Scientist: A phenylalanine sits on a strand beside an acidic helix in our target, a DUF497-containing protein from Alphaproteobacteria. The binder is a nanobody, numbered sequentially rather than by an antibody scheme.

Target: MFLTEFEWDESKRLSNIDKHGIDFEDAIEVFLSPLIVAARSMGDEERHIAVGTAAGHVIAVVYTMRSGRCRVISARKARTNERKAYHAQVLGRHSSGTNGLEQG

Starting nanobody: QVKLQESGGGLVQPGGSLRLSCASSVPLSTFFFMGWYRQAPGKQRELVAGIQSYGSTNYADSVKGRFTISRDDAKNTVFLQMNSLTTEDTAVYYCNAIQLRSKRLVDYWGQGTQVTVSS

Predicted structure:
């Protein structure tokens, strides 16, 4: 497990609960199970989208890395294409082996 | 303070079964993840089975179909049912749990319980 320290803007945490019904504190669970990650450029900072499970749902967590900490930017329920990609990769990975240390 | 205590290890013949238990000093609902790791002499500790807060499970390929992880929230206990054991399953088995404390993932480990599969 490589991501162990987190940070976020508290006002963003509260607005994310209001907008998406997901608390960043609960969203962190996504990093403790098989997940897929995509990179996305946002201005002069590279952001990542982790798709995985938390609280019984497949969610998407947008984050960036700062000084060894994972800065959570937003968390939402995964879109249909994201859920399909997640299940295809997780089932294929599960059938052909584990994803190493992330599983564990 | 969180404490994890394993039990249920022992000596068993190939083809036999064992059920490991891990008792937690705190409610299981406080953990994002609980799991069983094992370490054989001269090998690295490896994940055997894990269970997430809402019941999703995962297993190492080597134990899939033979081992089952489960939890009993009322008893604050996680179980590993081990069937069809082989000598390759001989190891010390460790209970692990992970929770978020002050924006940091913290893991806890039990002392371990020995499983020996031998004729």
């Amino acid at each position: 497990m490589f991501l162990t320290e987190f940070e976020w803007d508290e006002s963003k945490r509260l607005s994310n609960i209001d907008k998406h019904g997901i608390d960043f504190e609960d969203a962190i669970e996504v990093f403790l199970s098989p997940l897929i990650v995509a990179a996305r450029s946002m201005g002069d900072e590279e952001r990542h989208i982790a798709v995985g499970t938390a609280a019984g749902h497949v969610i998407a967590v947008v984050y960036t890395m700062r000084s060894g900490r994972c800065r959570v930017i937003s968390a939402r329920k995964a879109r249909t294409n994201e859920r399909k990609a997640y299940h295809a990769q997780v089932l294929g990975r599960h059938s052909s082996g584990t994803n190493g240390l992330e599983q564990g | 303070q969180v404490k994890l205590q394993e039990s249920g290890g022992g000596l068993v013949q190939p083809g036999g079964s064992l059920r490991l238990s891990c008792a937690s000093s705190v409610p299981l609902s406080t953990f994002f993840f609980m799991g069983w790791y094992r370490q054989a002499p001269g090998k690295q500790r490896e994940l055997v089975a894990g269970i997430q807060s809402y019941g999703s499970t995962n297993y190492a390929d080597s134990v899939k179909g033979r081992f089952t992880i489960s939890r009993d929230d009322a008893k604050n206990t996680v179980f590993l049912q081990m069937n069809s054991l082989t000598t390759e399953d001989t190891a010390v088995y460790y209970c692990n749990a992970i929770q978020l404390r002050s924006k940091r993932l913290v893991d806890y480990w039990g002392q371990g319980t020995q499983v020996t599969v031998s004729s």

Colleague: That is target Phe6. The binder's CDR3 pairs with its strand, CDR1 rests on the helix around Glu29, and CDR2 reaches toward target Thr53 and Ala55. All structures and binding outcomes here are computed, so they are plausible estimates, not measurements.

Scientist: Would I regret ordering p.Asn58His?

Colleague: Not really; predicted binding is about unchanged. In CDR2, Asn58 grazes target Gln103, whereas histidine lies against target Ser33 and Pro34 in a shifted pose. The new packing brings no clear benefit, so the starting design remains our baseline.

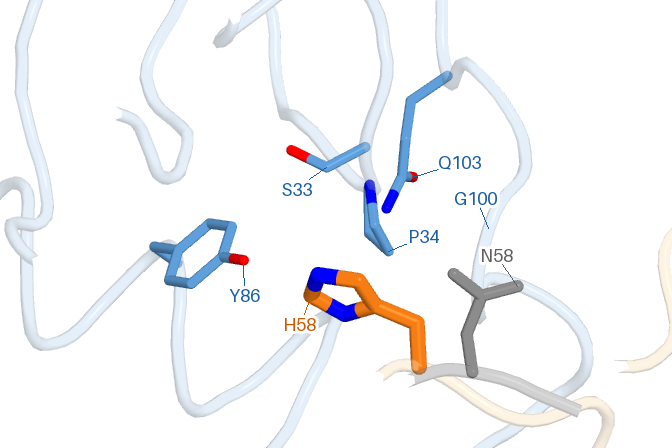
The p.Asn58His change near target Ser33, Pro34 and Gln103, with the old side chain gray, the new one orange and target residues blue. The close-ups each come from a single predicted structure, whose polar contacts are dashed; the description keeps to bonds found in a majority of the models.

Scientist: Choose one label for p.Tyr54His with p.Leu100Glu: beneficial, detrimental or neutral.

Colleague: Strongly detrimental, as predicted. In the baseline, Tyr54 covers target Ala55 and Gly56, and Leu100 meets target Glu25 and Ile28. The mutant has no reliable placement. Glutamate might be repelled by Glu25, but the two changes can't be separated.

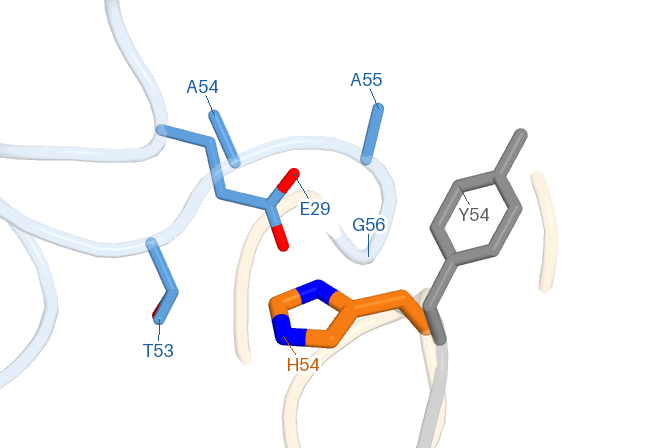
The p.Tyr54His change overlaid on the baseline pose, near target Ala55 and Gly56.

Scientist: Following p.Arg104Lys, how does the binder compare with the baseline?

Colleague: It is predicted to bind better and becomes the baseline. This CDR3 residue still lies against target Glu5, though arginine's salt bridge is absent from this model. The contacts don't explain the gain.

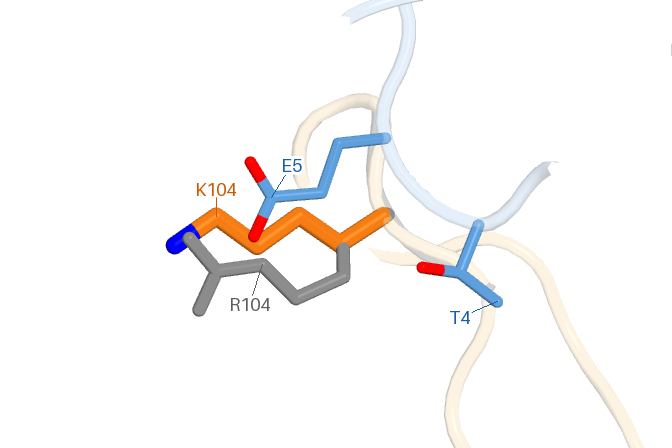
The p.Arg104Lys change beside target Thr4 and Glu5.

Scientist: Is p.Thr57Ala with p.Tyr59Trp and p.Leu105Ala an order I'd regret?

Colleague: Probably; modelled binding gets far worse, with no dependable pose. Binder Thr57 and Tyr59 have little or no contact, but Leu105 nestles among target Met1, Thr4, Phe6, Ile28 and Leu32. Alanine would leave that largely nonpolar patch uncovered, a plausible cause that this mutant doesn't isolate.

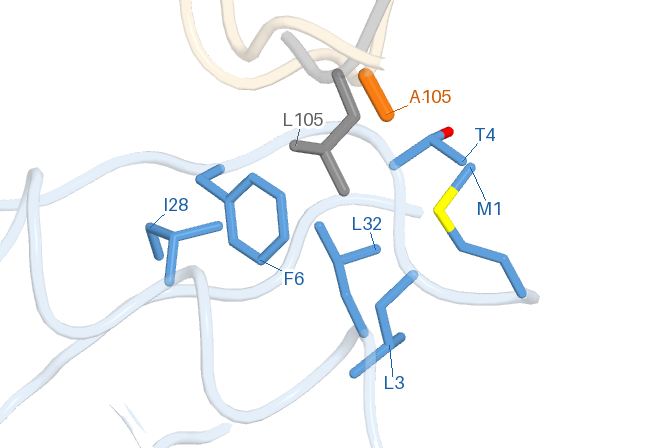
The p.Leu105Ala change overlaid on the baseline pose, near target Thr4, Phe6 and Leu32.

Scientist: Is p.Phe32Leu beneficial, detrimental or neutral?

Colleague: Beneficial in the prediction, and it is carried forward. The smaller CDR1 side chain still touches target Ile28, Glu29 and Leu32, but the pose moves. Binder Phe33 now reaches target Leu32, and Gln52 hydrogen-bonds to target Thr53's backbone, while Leu105 leaves target Ile28 and Leu32. Losing the ring may let the neighbouring loops settle better.

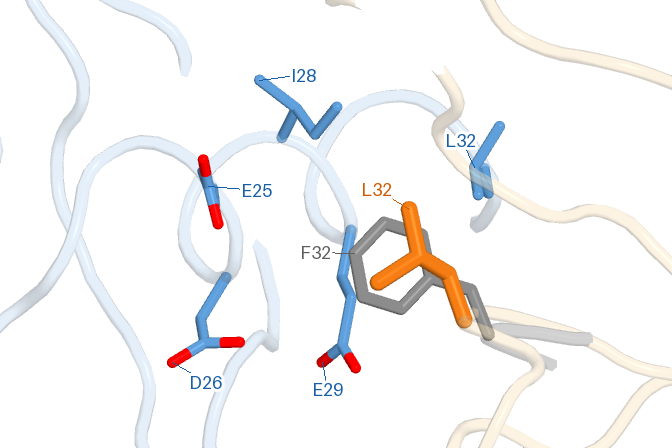
The p.Phe32Leu change against target Ile28, Glu29 and Leu32.

Scientist: How does p.Tyr54Leu with p.Tyr59Phe compare with the baseline?

Colleague: It is expected to bind comparably, so neither is adopted. Leucine covers target Ala55 and Gly56 as tyrosine does, suggesting that this loop needs no aromatic partner. Binder position 59 has no persistent contact either way.

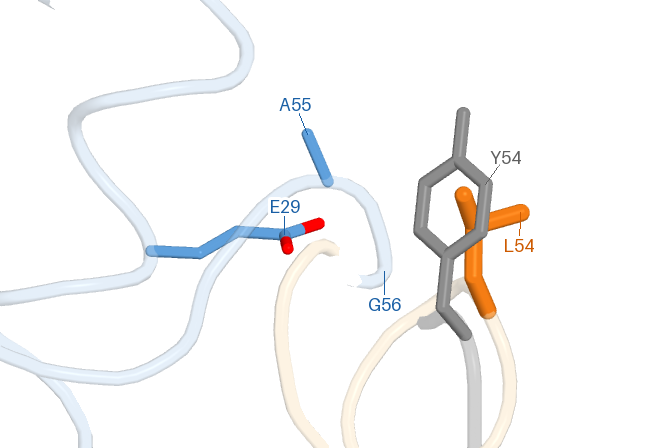
The p.Tyr54Leu change beside target Ala55 and Gly56.

Scientist: Would I regret combining p.Gln52Thr, p.Ile98Met and p.Lys103His?

Colleague: Probably; predicted binding is far worse, and the placement is uncertain. Baseline Gln52 hydrogen-bonds to target Glu29, Ser33 and Thr53, Ile98 touches target Leu32, and Lys103 lies along target Phe6 and Trp8. Threonine may be too short for glutamine's network, but any of the changes could be responsible.

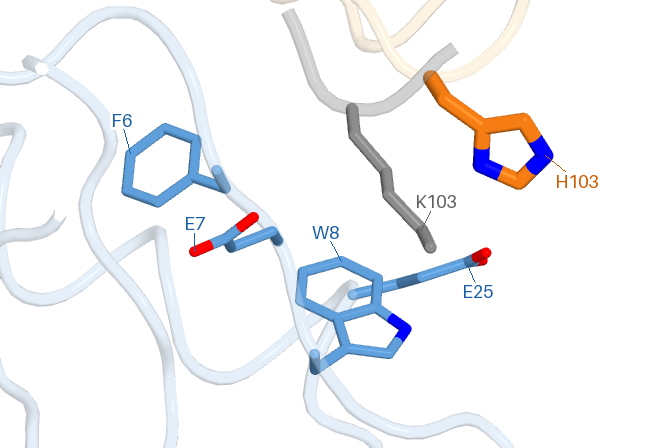
The p.Lys103His change overlaid on the baseline pose, near target Phe6 and Trp8.

Scientist: Which label fits p.Thr30Arg with p.Asp107Glu?

Colleague: Beneficial, by prediction, and both enter the baseline. Position 30 in CDR1 has no stable contact before or after. In CDR3, Asp107 brushes target Met1, while glutamate makes no lasting contact here. Nothing in that accounts for the improvement.

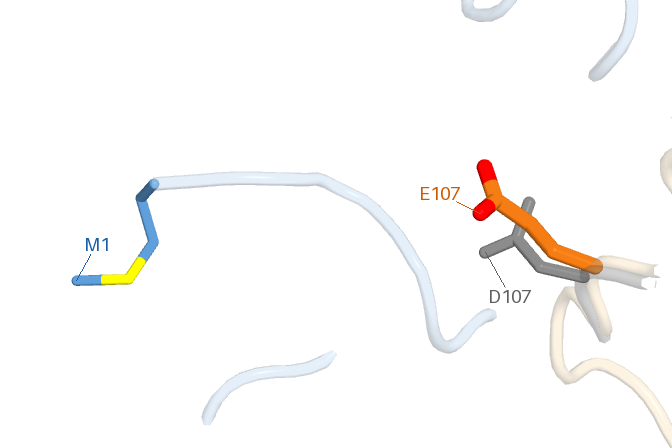
The p.Asp107Glu change near target Met1.

Scientist: After p.Phe33Leu, how does binding compare?

Colleague: It is predicted to be worse, so Phe33 stays in CDR1. Both side chains touch target Leu32; the broader ring perhaps covers it more fully.

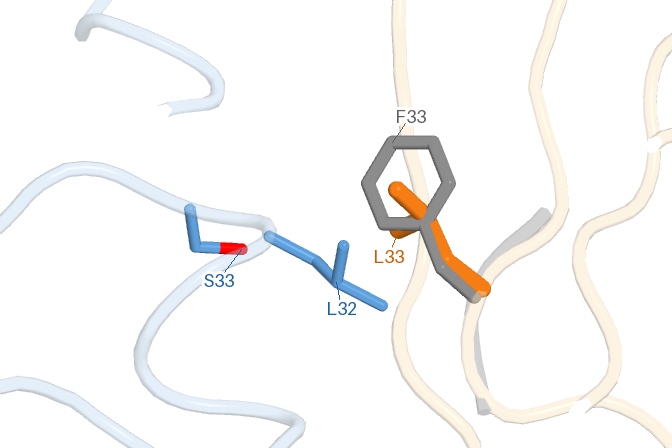
The p.Phe33Leu change beside target Leu32 and Ser33.

Scientist: Would I regret ordering p.Leu105Gln?

Colleague: Probably; expected binding gets far worse. Leu105 sits against target Thr4 and Phe6 and shares a backbone hydrogen bond with Thr4, whereas the mutant finds no convincing pose. A polar amide is presumably costly to bury beside that ring.

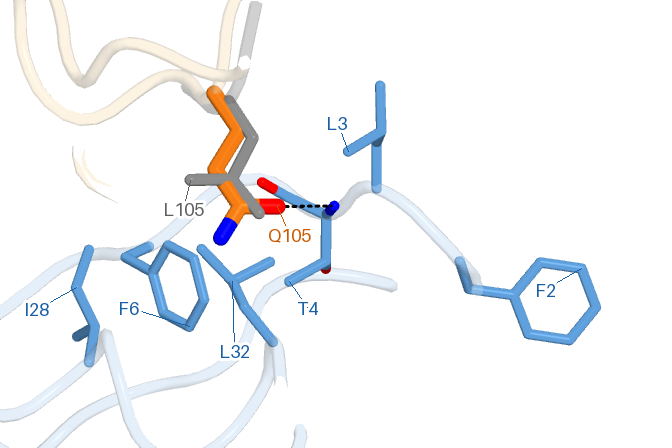
The p.Leu105Gln change near target Thr4, Phe6 and Ile28.

Scientist: And p.Leu105Ile: beneficial, detrimental or neutral?

Colleague: Strongly detrimental in the model. Isoleucine keeps both the backbone bond and the packing against target Thr4 and Phe6, so the contacts leave this unexplained. Its branch sits closer to the backbone, suggesting that shape matters as well as hydrophobicity.

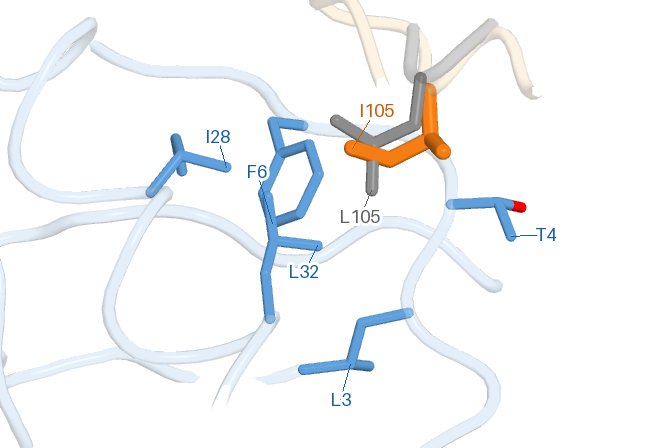
The p.Leu105Ile change near target Thr4, Phe6 and Leu32.

Scientist: Following p.Leu32Lys, p.Ser53Arg and p.Tyr54Leu, how does the mutant compare?

Colleague: It is predicted to bind better, and all three are kept. Binder Lys32 gives up target Ile28 and Leu32 and stays against Glu29, adding a salt bridge to Asp26 and a hydrogen bond to Glu25's backbone. Arg53 trades serine's hydrogen bond with target Glu29 for another bridge to Asp26. Leu54 retains target Ala55 but not Gly56.

Elsewhere, binder Ser56 hydrogen-bonds to target Thr53, Leu100 reaches target Phe6, and Leu105 meets target Met1. Positive charge plausibly suits the acidic helix, although no single change can take the credit.

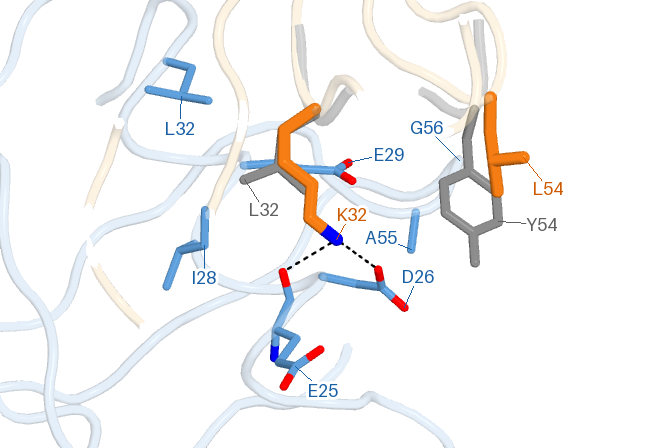
The p.Leu32Lys and p.Tyr54Leu changes with target Glu25, Asp26, Glu29 and Ala55.

Scientist: Is p.Lys103Ile something I'd regret?

Colleague: Probably; computed binding is far worse. The backbone bond and packing with target Phe6 survive, but contact with target Trp8 goes, and binder Leu100 loses Phe6. Lysine's long, flexible chain may span both rings in a way isoleucine cannot.

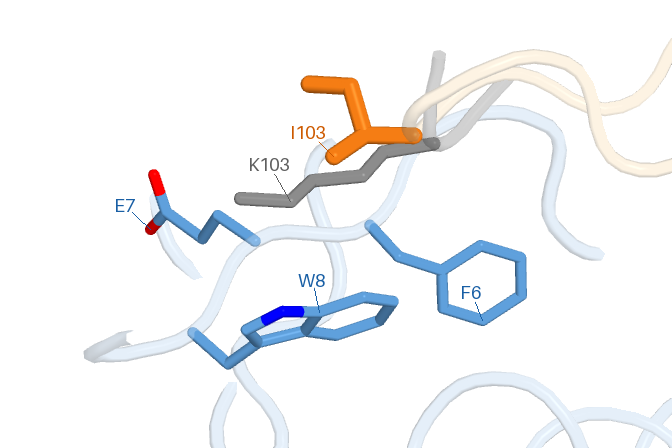
The p.Lys103Ile change beside target Phe6, Glu7 and Trp8.

Scientist: Choose a label for p.Leu100Asn.

Colleague: Detrimental, by a large predicted margin. Asparagine hydrogen-bonds to target Glu25 and still touches Ile28, but lacks leucine's contact with Phe6. Binder Gln52 and Ser56 also lose hydrogen bonds to target Thr53. The new polar contact seems a poor exchange for nonpolar packing.

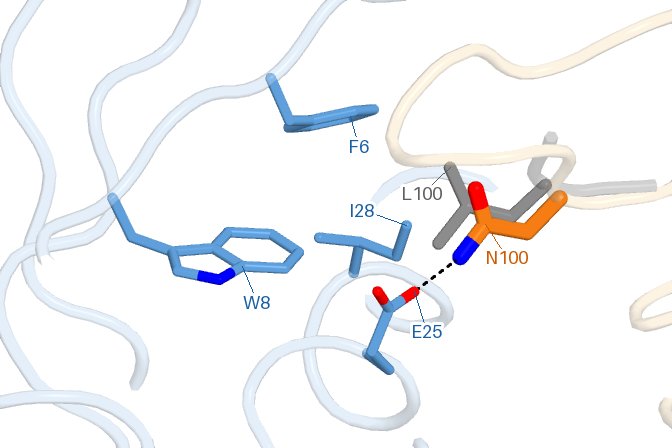
The p.Leu100Asn change among target Phe6, Glu25 and Ile28.

Scientist: How does p.Lys32Phe with p.Ser56Asn and p.Glu107Asp compare with the baseline?

Colleague: It is predicted to bind far worse. Phenylalanine rests on target Ile28, Glu29 and Leu32, without lysine's bonds to Glu25 and Asp26. Asn56 only skims target Thr53, where serine hydrogen-bonds, and Asp107 hardly reaches target Met1, which Glu107 touches in this baseline. The pose moves, binder Phe33 leaves target Leu32, and Gln52 loosens its hold on target Thr53. The lost salt bridge may matter, but the causes are entangled.

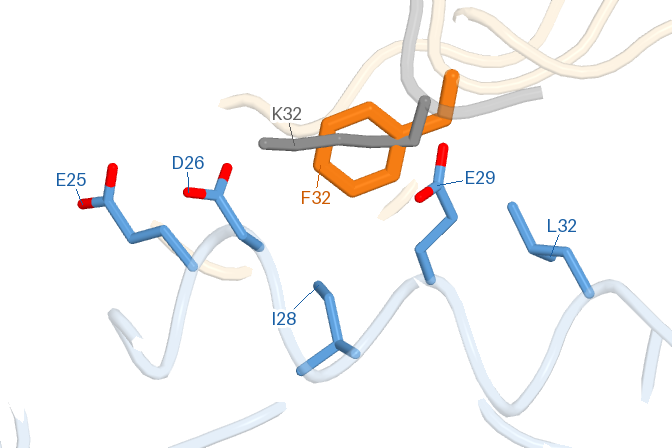
The p.Lys32Phe change near target Asp26, Ile28, Glu29 and Leu32.

Scientist: Would I regret p.Leu54Phe together with p.Leu105Ile?

Colleague: Probably; modelled binding gets worse. Phe54 touches target Ala55 as leucine does. Ile105 keeps target Thr4 and Phe6 but loses Met1, and binder Ser56 loses its bond to target Thr53. Isoleucine is the likelier cause, given its effect alone on an earlier baseline.

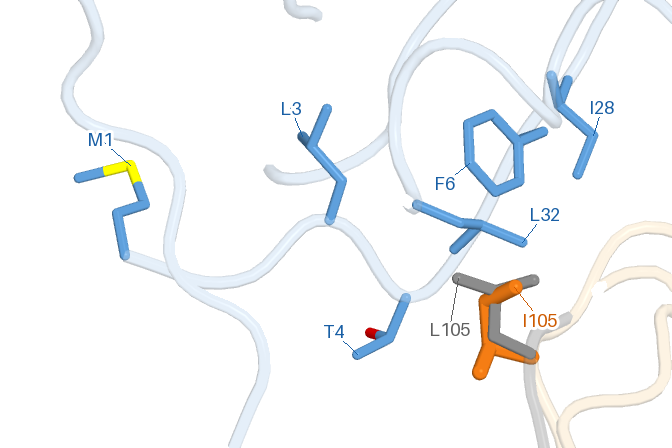
The p.Leu105Ile change near target Met1, Thr4 and Phe6.

Scientist: Is p.Leu100Tyr beneficial, detrimental or neutral?

Colleague: Strongly detrimental, the prediction says. Tyrosine keeps target Glu25 and Ile28 but misses Phe6, and the bond from binder Ser56 to target Thr53 disappears. Since asparagine also loses Phe6, this space between strand and helix seems to suit a medium-sized aliphatic side chain.

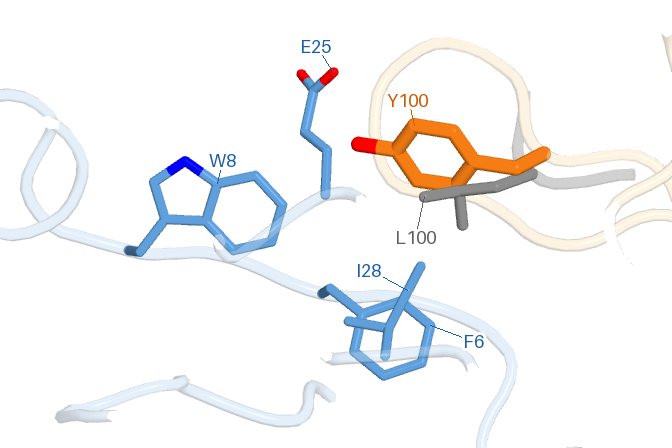
The p.Leu100Tyr change among target Phe6, Glu25 and Ile28.

Scientist: Which design comes out best?

Colleague: The one carrying p.Thr30Arg, p.Phe32Lys, p.Ser53Arg, p.Tyr54Leu, p.Arg104Lys and p.Asp107Glu. It is predicted to bind far better than the start, with a confidently modelled interface.

Final nanobody: QVKLQESGGGLVQPGGSLRLSCASSVPLSRFKFMGWYRQAPGKQRELVAGIQRLGSTNYADSVKGRFTISRDDAKNTVFLQMNSLTTEDTAVYYCNAIQLRSKKLVEYWGQGTQVTVSS

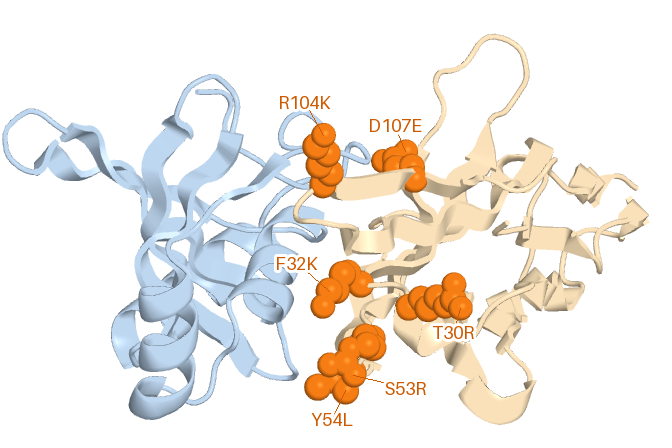
The whole final complex, with the target pale blue, the binder pale orange and side chains that differ from the start as orange spheres.

Scientist: So what does this target want from a binder?

Colleague: The predictions favor a CDR3 that pairs its backbone with target Thr4 and Phe6 and surrounds the Phe6 ring with Leu100, Leu105 and Lys103, whose long chain also reaches target Trp8. Lysine is preferred to arginine at binder position 104, and in the final model it bridges to target Glu5.

At the helix, they favor binder Lys32 and Arg53 facing target Asp26, though that evidence comes from combined changes, and an aromatic Phe33 over target Leu32. Binder Gln52 and Ser56 supply hydrogen bonds to target Thr53, while position 54 appears to accept leucine or tyrosine.

They argue against a bulky ring at binder position 32, leucine at 33, polar or oversized residues at 100, and isoleucine at 103. At 105, avoid glutamine and even isoleucine: near target Phe6, a side chain of similar chemistry but different shape can cost much of the predicted binding.